# A nanobody interface on a ChrR-like cupin

The nanobody covered a surface of loops and short stretches of strand on a ChrR-like cupin domain-containing protein from Pseudomonadota. All structures here were predicted, and each effect on binding was assessed computationally from them, not measured.

Target sequence: MRHAAGSPPAACPPKEITMIHFTNAQREFAETGIHGIRFASIWGENGNGSDFIEFKAGARFPLHDHEGPEEILMISGRIRFGDLELSAGDYLKIGPGEQHDAQALEDSLFFLAHLGAAVLKE

Starting nanobody: EVQLVESGGGVVQPGRSLRLSCAASGFKLRYWDMHWVRQAPGKGLEWIGNIDLFGTIKYNPSLKSLVTISRDDSTNTLYLQMNSLRAEDTAIYYCARLNLDDDEFDYWGKGTLVTVSS

Computed backbone of the complex, before any changes:
Amino acid sequence: MRHAAGSPPAACPPKEITMIHFTNAQREFAETGIHGIRFASIWGENGNGSDFIEFKAGARFPLHDHEGPEEILMISGRIRFGDLELSAGDYLKIGPGEQHDAQALEDSLFFLAHLGAAVLKE
Amino acid sequence: EVQLVESGGGVVQPGRSLRLSCAASGFKLRYWDMHWVRQAPGKGLEWIGNIDLFGTIKYNPSLKSLVTISRDDSTNTLYLQMNSLRAEDTAIYYCARLNLDDDEFDYWGKGTLVTVSS
């Protein structure tokens, strides 16, 4: 699946809504280029998508921002996003251009929905 | 066992275009920062560009009008499209995987030779 930067598509004739069903058994985590961080992609199209993301305790995601909004729902564990700590059940919405990093304080799992791709700073 | 295998090189006339492929196995390309690098005969390595794990593509400013990087997740293949080729584009072309933890390339392909000659 591919992510691309950009806004949601401009208005055209109405498009059909497509249901996506993703079970817990379909959740397959893959290694990433960042130690201690693994992704299980649910769907992705044109830079939009949803993922389950797993951090091992101490893992860090470097400083970045986004071209679109990002919604995070903590499932388990505890992660610091910028200056905020999130625990299971907590929600965070990050707007376009808002820079942040992330560090797991313990083994953690969260759901991420995003419009537009993240951009690493440096 | 991580492997990167470049292909698509060969002899091509000046002004022509060429698409190189980098087939990856042992990992999913989409979750890694992937780069194209070239080395002309007797020269050092020259960075061409990358596509990161978020899908953001960056190019060497001196080459950005001539190259396009893309990725096909279903075939786990990275591509380099090169246009308006010149003799100075003669080089061995490599794909490489970056480890973001230490900013070092941990795996390289063996390269594919592109010779631009009339």

The site included the target's Ala30–His35 loop, strand residues Phe39–Ser41 and Phe61, and the Ala117–Leu120 loop. Numbering is sequential along each chain and follows no antibody scheme. Each design was made from, and compared with, the best one so far, called the parent sequence.

## Around target Thr32 and Phe39

Design 1 combined Y31L and L53I. In the binder's CDR1, Tyr31 had rested against target Ala30, Thr32 and Phe39 and shared a backbone hydrogen bond with Gly33, while Leu53 in CDR2 had only grazed target Thr32 and Ile34. Predicted binding was reduced. The nanobody could not be placed reliably, so its new contacts were unknown, but leucine may have been a poor substitute for the broad aromatic ring.

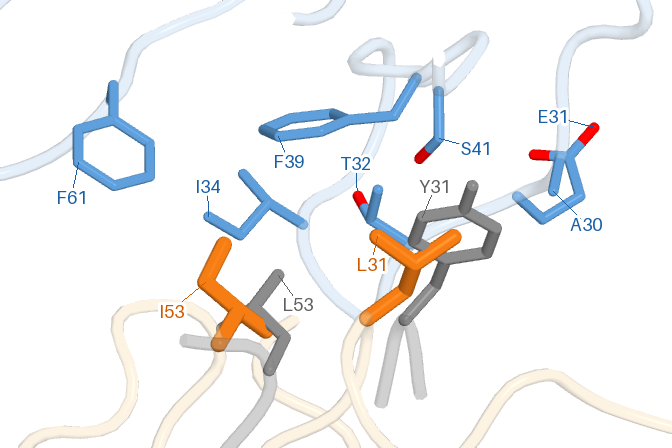
Y31L and L53I near target Ala30, Thr32, Ile34 and Phe39, with old side chains gray, new ones orange and target residues blue. These views use one predicted model apiece and draw its polar contacts as dashes; a bond that most other predictions lack is treated as absent in the text.

Design 2 made Y31D alone, replacing the ring that lay on target Ala30, Thr32 and Phe39. It was predicted to bind much more weakly, with no dependable binding geometry. A short, charged side chain would probably cover little of this largely nonpolar patch and be costly to strip of water.

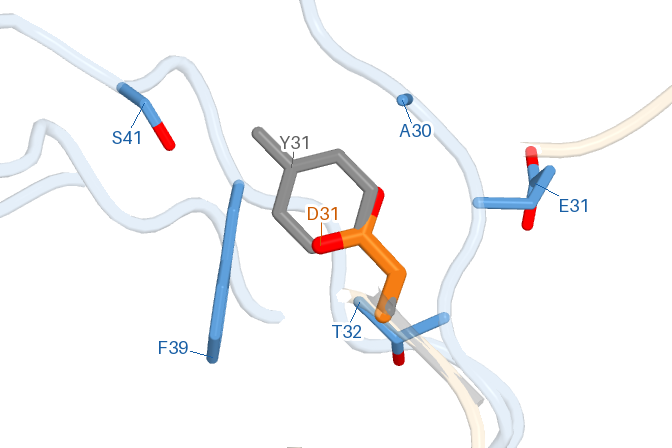
Y31D beside target Ala30, Thr32 and Phe39.

Design 3 changed the same tyrosine with Y31R and added D101R in CDR3, where Asp101 had contacted target Ile34 and His35 and hydrogen-bonded to the His35 backbone. Predicted affinity was far lower, and the complex was uncertain. Either arginine could have disrupted a local fit, and their effects could not be separated.

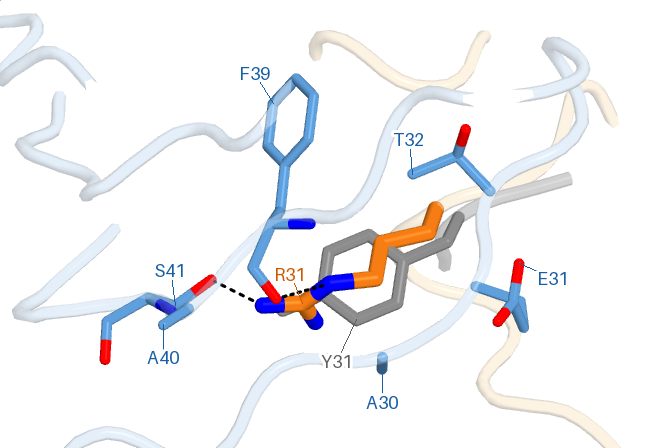
Y31R beside target Ala30, Thr32 and Phe39.

Design 4 paired R30K with L53M. Binder Arg30 had made no consistent contact, and Leu53 had just reached target Thr32 and Ile34. Predicted binding was improved, and this became the parent sequence. Lys30 brushed target Ser41, while Met53 settled against target Thr32, Ile34 and Phe39. Methionine's longer, flexible chain plausibly filled this nonpolar space better, although neither mutation was tested alone.

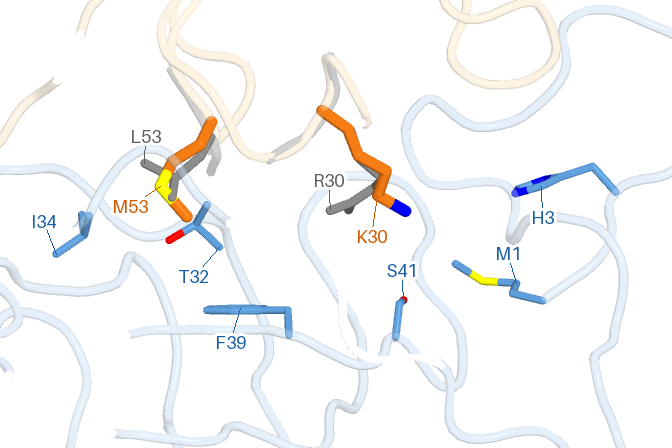
L53M and R30K with target Thr32, Ile34, Phe39 and Ser41.

Design 5 introduced Y31F and M53D at the binder residues that both leaned on target Thr32 and Phe39. It was predicted to bind far more weakly, and no trustworthy placement emerged. Burying a carboxylate among nonpolar groups was a likely cost, though losing the tyrosine hydroxyl may also have mattered.

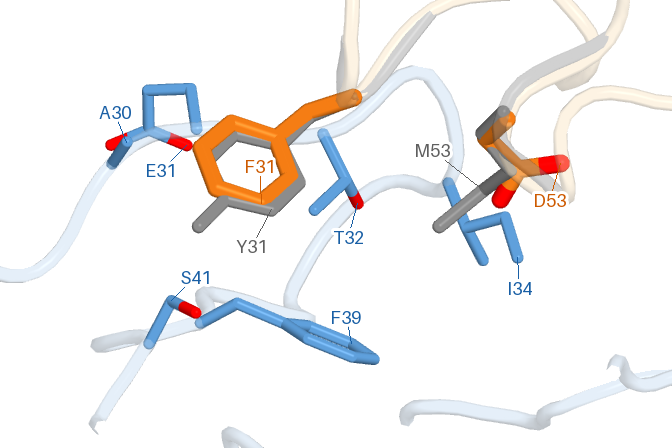
Y31F and M53D, laid onto the earlier design's pose, near target Ala30, Thr32, Ile34 and Phe39.

## CDR3 and target Gly33–His35

Design 6 carried L29I and N99D. Binder Leu29 had no regular partner on the target, and Asn99 had lightly touched target Gly33. Predicted affinity was higher, so both mutations joined the parent sequence. Ile29 still lacked a steady contact and Asp99 still only skimmed Gly33, so the contacts did not explain the gain.

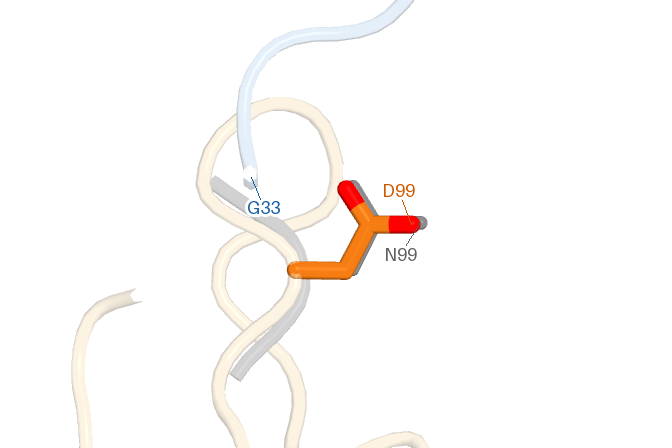
N99D next to target Gly33.

Design 7 tested D101W, removing the aspartate that met target Ile34 and His35. Predicted binding was reduced. Trp101 lay against His35 but lacked the Ile34 contact and the hydrogen bond to the backbone, and binder Leu100 shifted its packing from target Ile34 to Gly33. The bulky ring appeared to disturb the seating of CDR3.

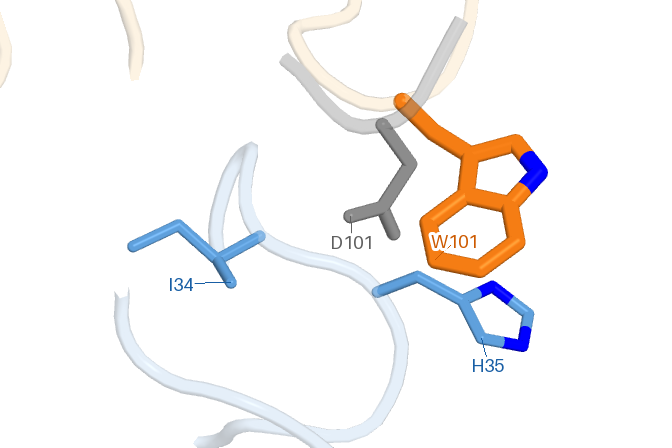
D101W with target Ile34 and His35.

## CDR2 and the patch around target Phe61

Design 8 combined F54D and D101A. Binder Phe54 had nestled against target Phe61, Ala118 and Leu120, and Asp101 against target Ile34 and His35. Predicted affinity was much lower, with no reliable arrangement of the complex. Putting charge into a hydrophobic cluster and removing a polar group from CDR3 could both have contributed.

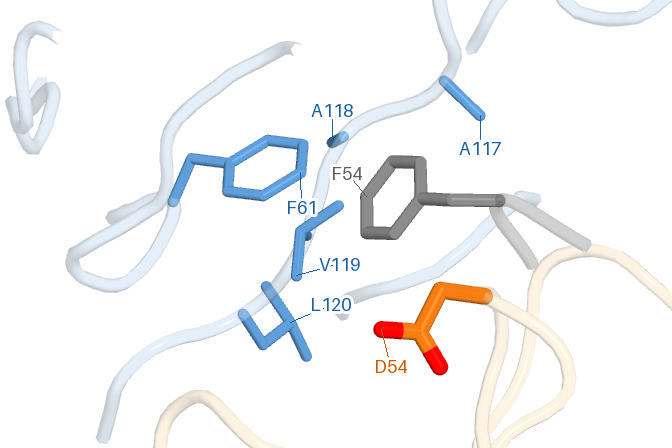
F54D near target Phe61, Ala118 and Leu120.

In design 9, M53L restored the original leucine where methionine had touched target Thr32, Ile34 and Phe39, and F54Y added a hydroxyl to the ring facing target Phe61. Predicted binding was greatly reduced, and the new contacts could not be established. Leucine may have surrendered methionine's packing, while the hydroxyl may have suited its nonpolar surroundings poorly.

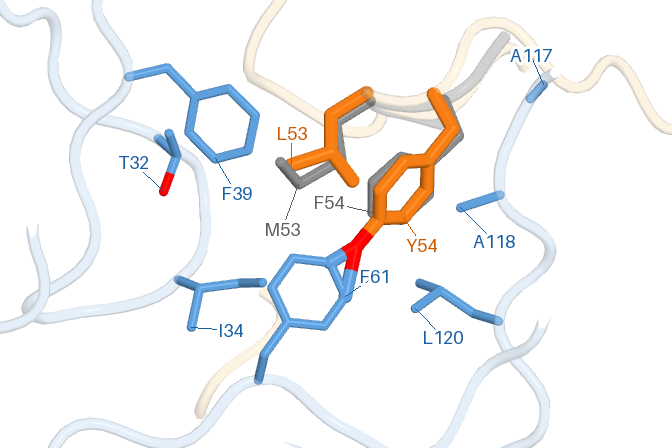
F54Y and M53L with target Thr32, Ile34, Phe39, Phe61 and Leu120.

Design 10 made F54E and D101T, altering the binder's contacts with the target's Phe61 patch and His35. This nanobody was predicted to bind far more weakly and had no well-defined position. Glutamate is longer than aspartate but presumably just as ill-suited to replacing a hydrophobic ring, although the threonine's share of the loss was unknown.

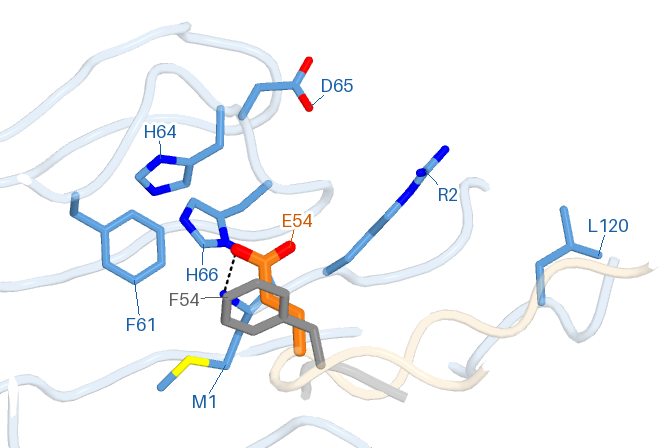
F54E with target Phe61, His64, Asp65, His66 and Leu120.

## CDR1 and CDR3 along target Ala30–His35

Design 11 brought together Y31V, at the ring covering target Ala30, Thr32 and Phe39, and D101E, which lengthened the acid beside target His35. Predicted affinity was far lower, and the binding geometry was unresolved. Valine probably could not span the tyrosine's patch, and glutamate may have carried its charge too far.

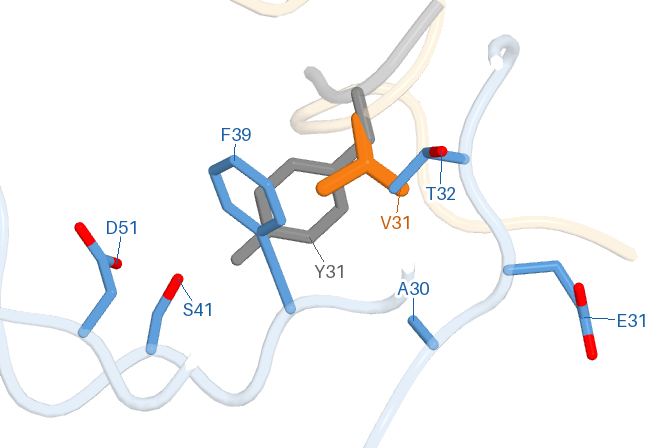
Y31V near target Ala30, Thr32 and Phe39.

Design 12 made M34V at a CDR1 residue with no persistent target contact. Predicted binding was essentially unchanged, and the parent sequence kept methionine. Val34 likewise made no steady contact, which probably explained the small effect.

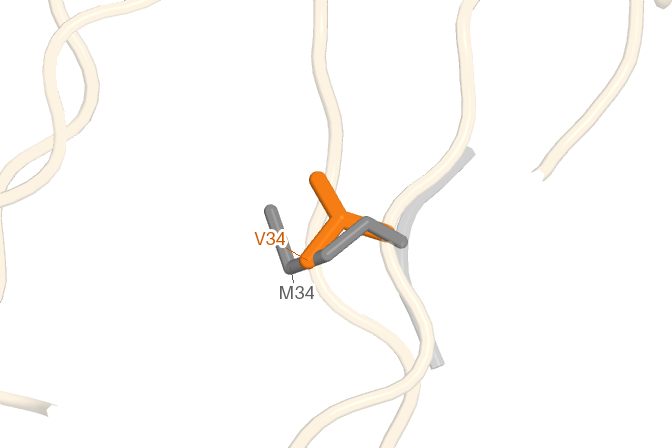
M34V, with no target residue close enough to draw.

Design 13 combined K28F and Y31T. Binder Lys28 had lain against target Ala30, which Tyr31 also covered along with Thr32 and Phe39. Predicted binding was sharply reduced, without a credible placement. Threonine's small size was a plausible cause, but the change at binder position 28 could not be excluded.

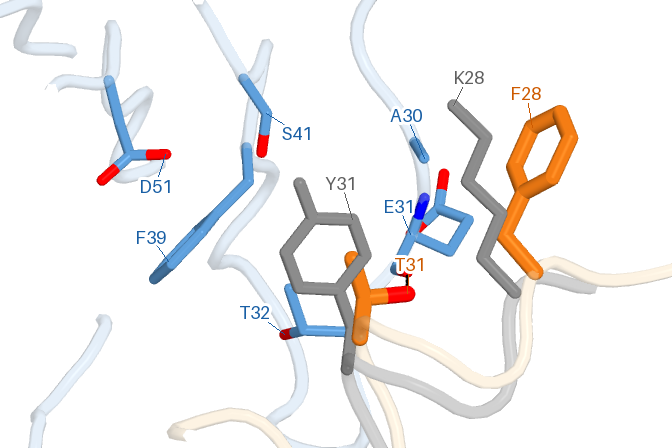
Y31T and K28F near target Ala30, Thr32 and Phe39.

Design 14 replaced that tyrosine through Y31I and added L100H. Binder Leu100 had pressed against target Ile34 and formed a backbone hydrogen bond with Gly33. The design was predicted to bind much more weakly, and its contacts were uncertain. Losing the ring and making position 100 more polar may each have loosened the hold on the target loop.

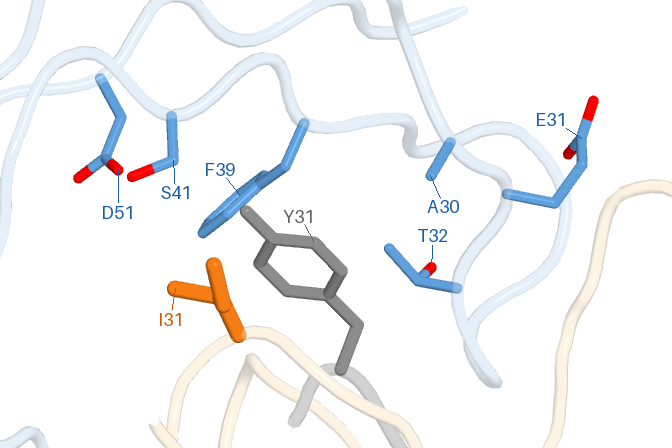
Y31I near target Ala30, Thr32 and Phe39.

Design 15 shortened a CDR3 residue with L98V, where leucine had only brushed target Gly33. Predicted affinity stayed about level, and the mutation was not retained. Val98 made no consistent contact, suggesting that the light touch had contributed little.

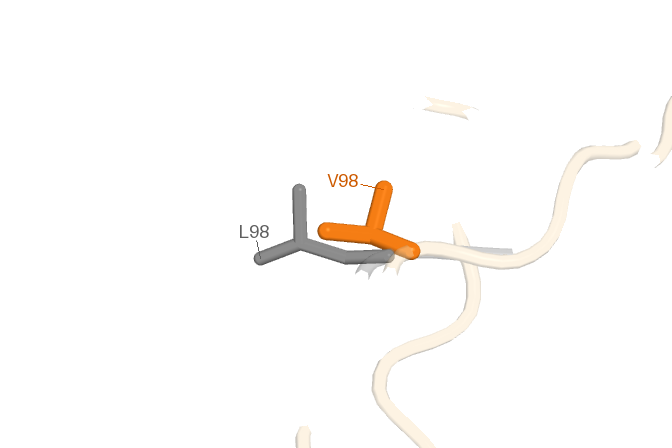
L98V, with no target residue near enough to show.

## CDR2 from target Thr32 to Ala118

Design 16 repeated L98V, near target Gly33, with M53T at the methionine lying on target Thr32, Ile34 and Phe39. Predicted binding was greatly reduced, and no dependable complex emerged. Because L98V alone had been neutral, M53T was the likely cause: short, polar threonine probably could not fill the same space.

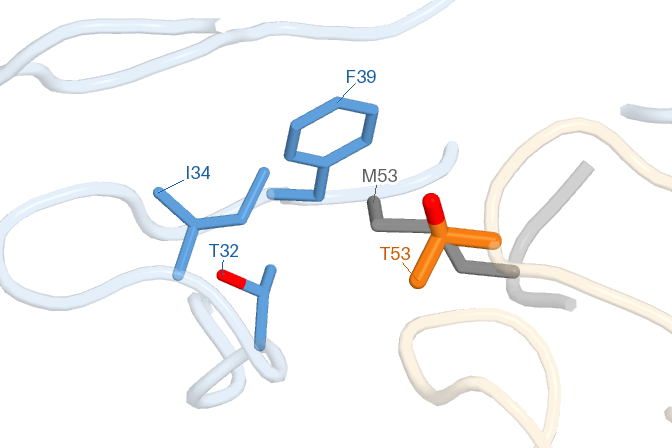
M53T with target Thr32, Ile34 and Phe39.

Design 17 paired F54Y, at the ring against target Phe61, Ala118 and Leu120, with D101N beside target Ile34 and His35. Predicted affinity was much lower. Tyr54 kept Phe61 and Ala118 but traded Leu120 for target Phe39, while Asn101 preserved the aspartate's contacts. Binder Thr56 gained a hydrogen bond to the target's Ala118 backbone, but binder Trp32 lost its packing and hydrogen bond with target Glu31. The added hydroxyl may have shifted the interface, or the missing charge may have mattered.

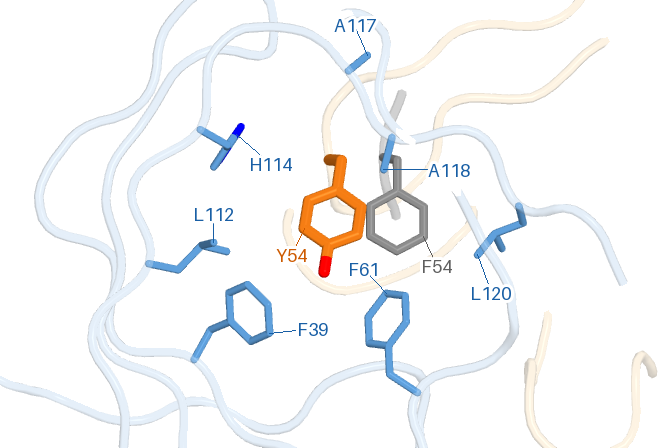
F54Y among target Phe39, Phe61, Ala118 and Leu120.

Design 18 made T56N. Binder Thr56 had hydrogen-bonded to target Ala118 in the starting design, but in the parent sequence it only skimmed Ala118 and Val119. The design was predicted to bind more tightly and was kept. Asn56 hydrogen-bonded to the Ala118 backbone, and binder Tyr31 gained a hydrogen bond to the backbone of target Ser41. The amide's longer reach probably suited the gap.

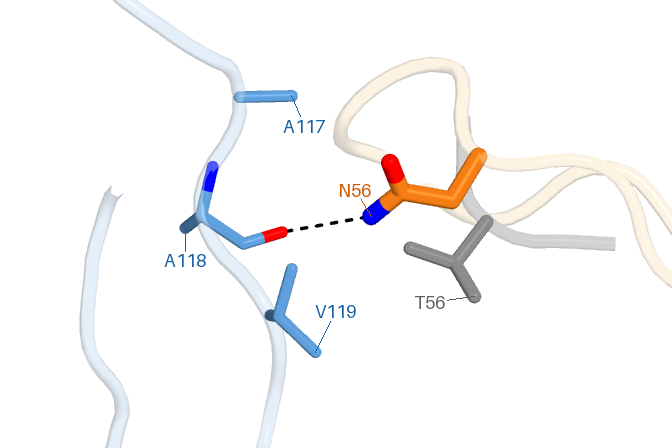
T56N beside target Ala117, Ala118 and Val119.

## The whole interface

Design 18 was the best overall, carrying L29I, R30K, L53M, T56N and N99D. Its interface was confidently modelled, and its predicted affinity was far higher than the starting nanobody's.

Final nanobody: EVQLVESGGGVVQPGRSLRLSCAASGFKIKYWDMHWVRQAPGKGLEWIGNIDMFGNIKYNPSLKSLVTISRDDSTNTLYLQMNSLRAEDTAIYYCARLDLDDDEFDYWGKGTLVTVSS

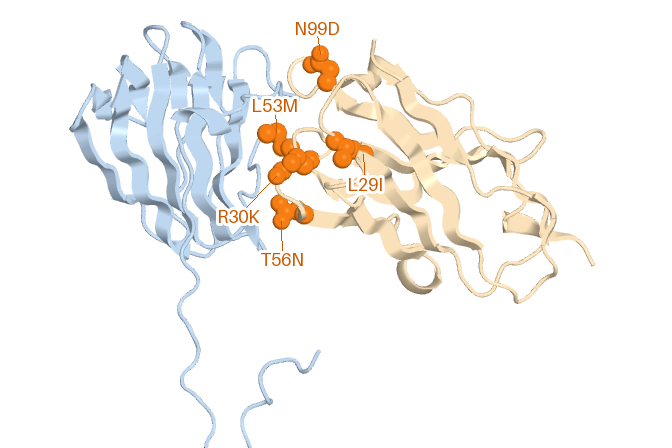
The final complex, with the target pale blue, the binder pale orange and side chains that differ from the start as orange spheres.

The predictions favored nonpolar packing bordered by hydrogen bonds to the target's backbone. On the binder, that meant aromatic Tyr31 over target Ala30, Thr32 and Phe39; long, flexible Met53 against target Thr32, Ile34 and Phe39; and hydrophobic Phe54 against target Phe61, Ala118 and Leu120. Binder Trp32, Asn56 and Leu100 bonded to the backbone of target Glu31, Ala118 and Gly33, respectively. Short acids suited CDR3, where Asp99 and Asp101 both hydrogen-bonded to target His35 in the final model.

The predictions argued against replacing binder Tyr31 or Phe54, putting a short polar or charged residue at position 53, or adding bulk at position 101, although much of that evidence, including all of it for Phe54, came from paired mutations.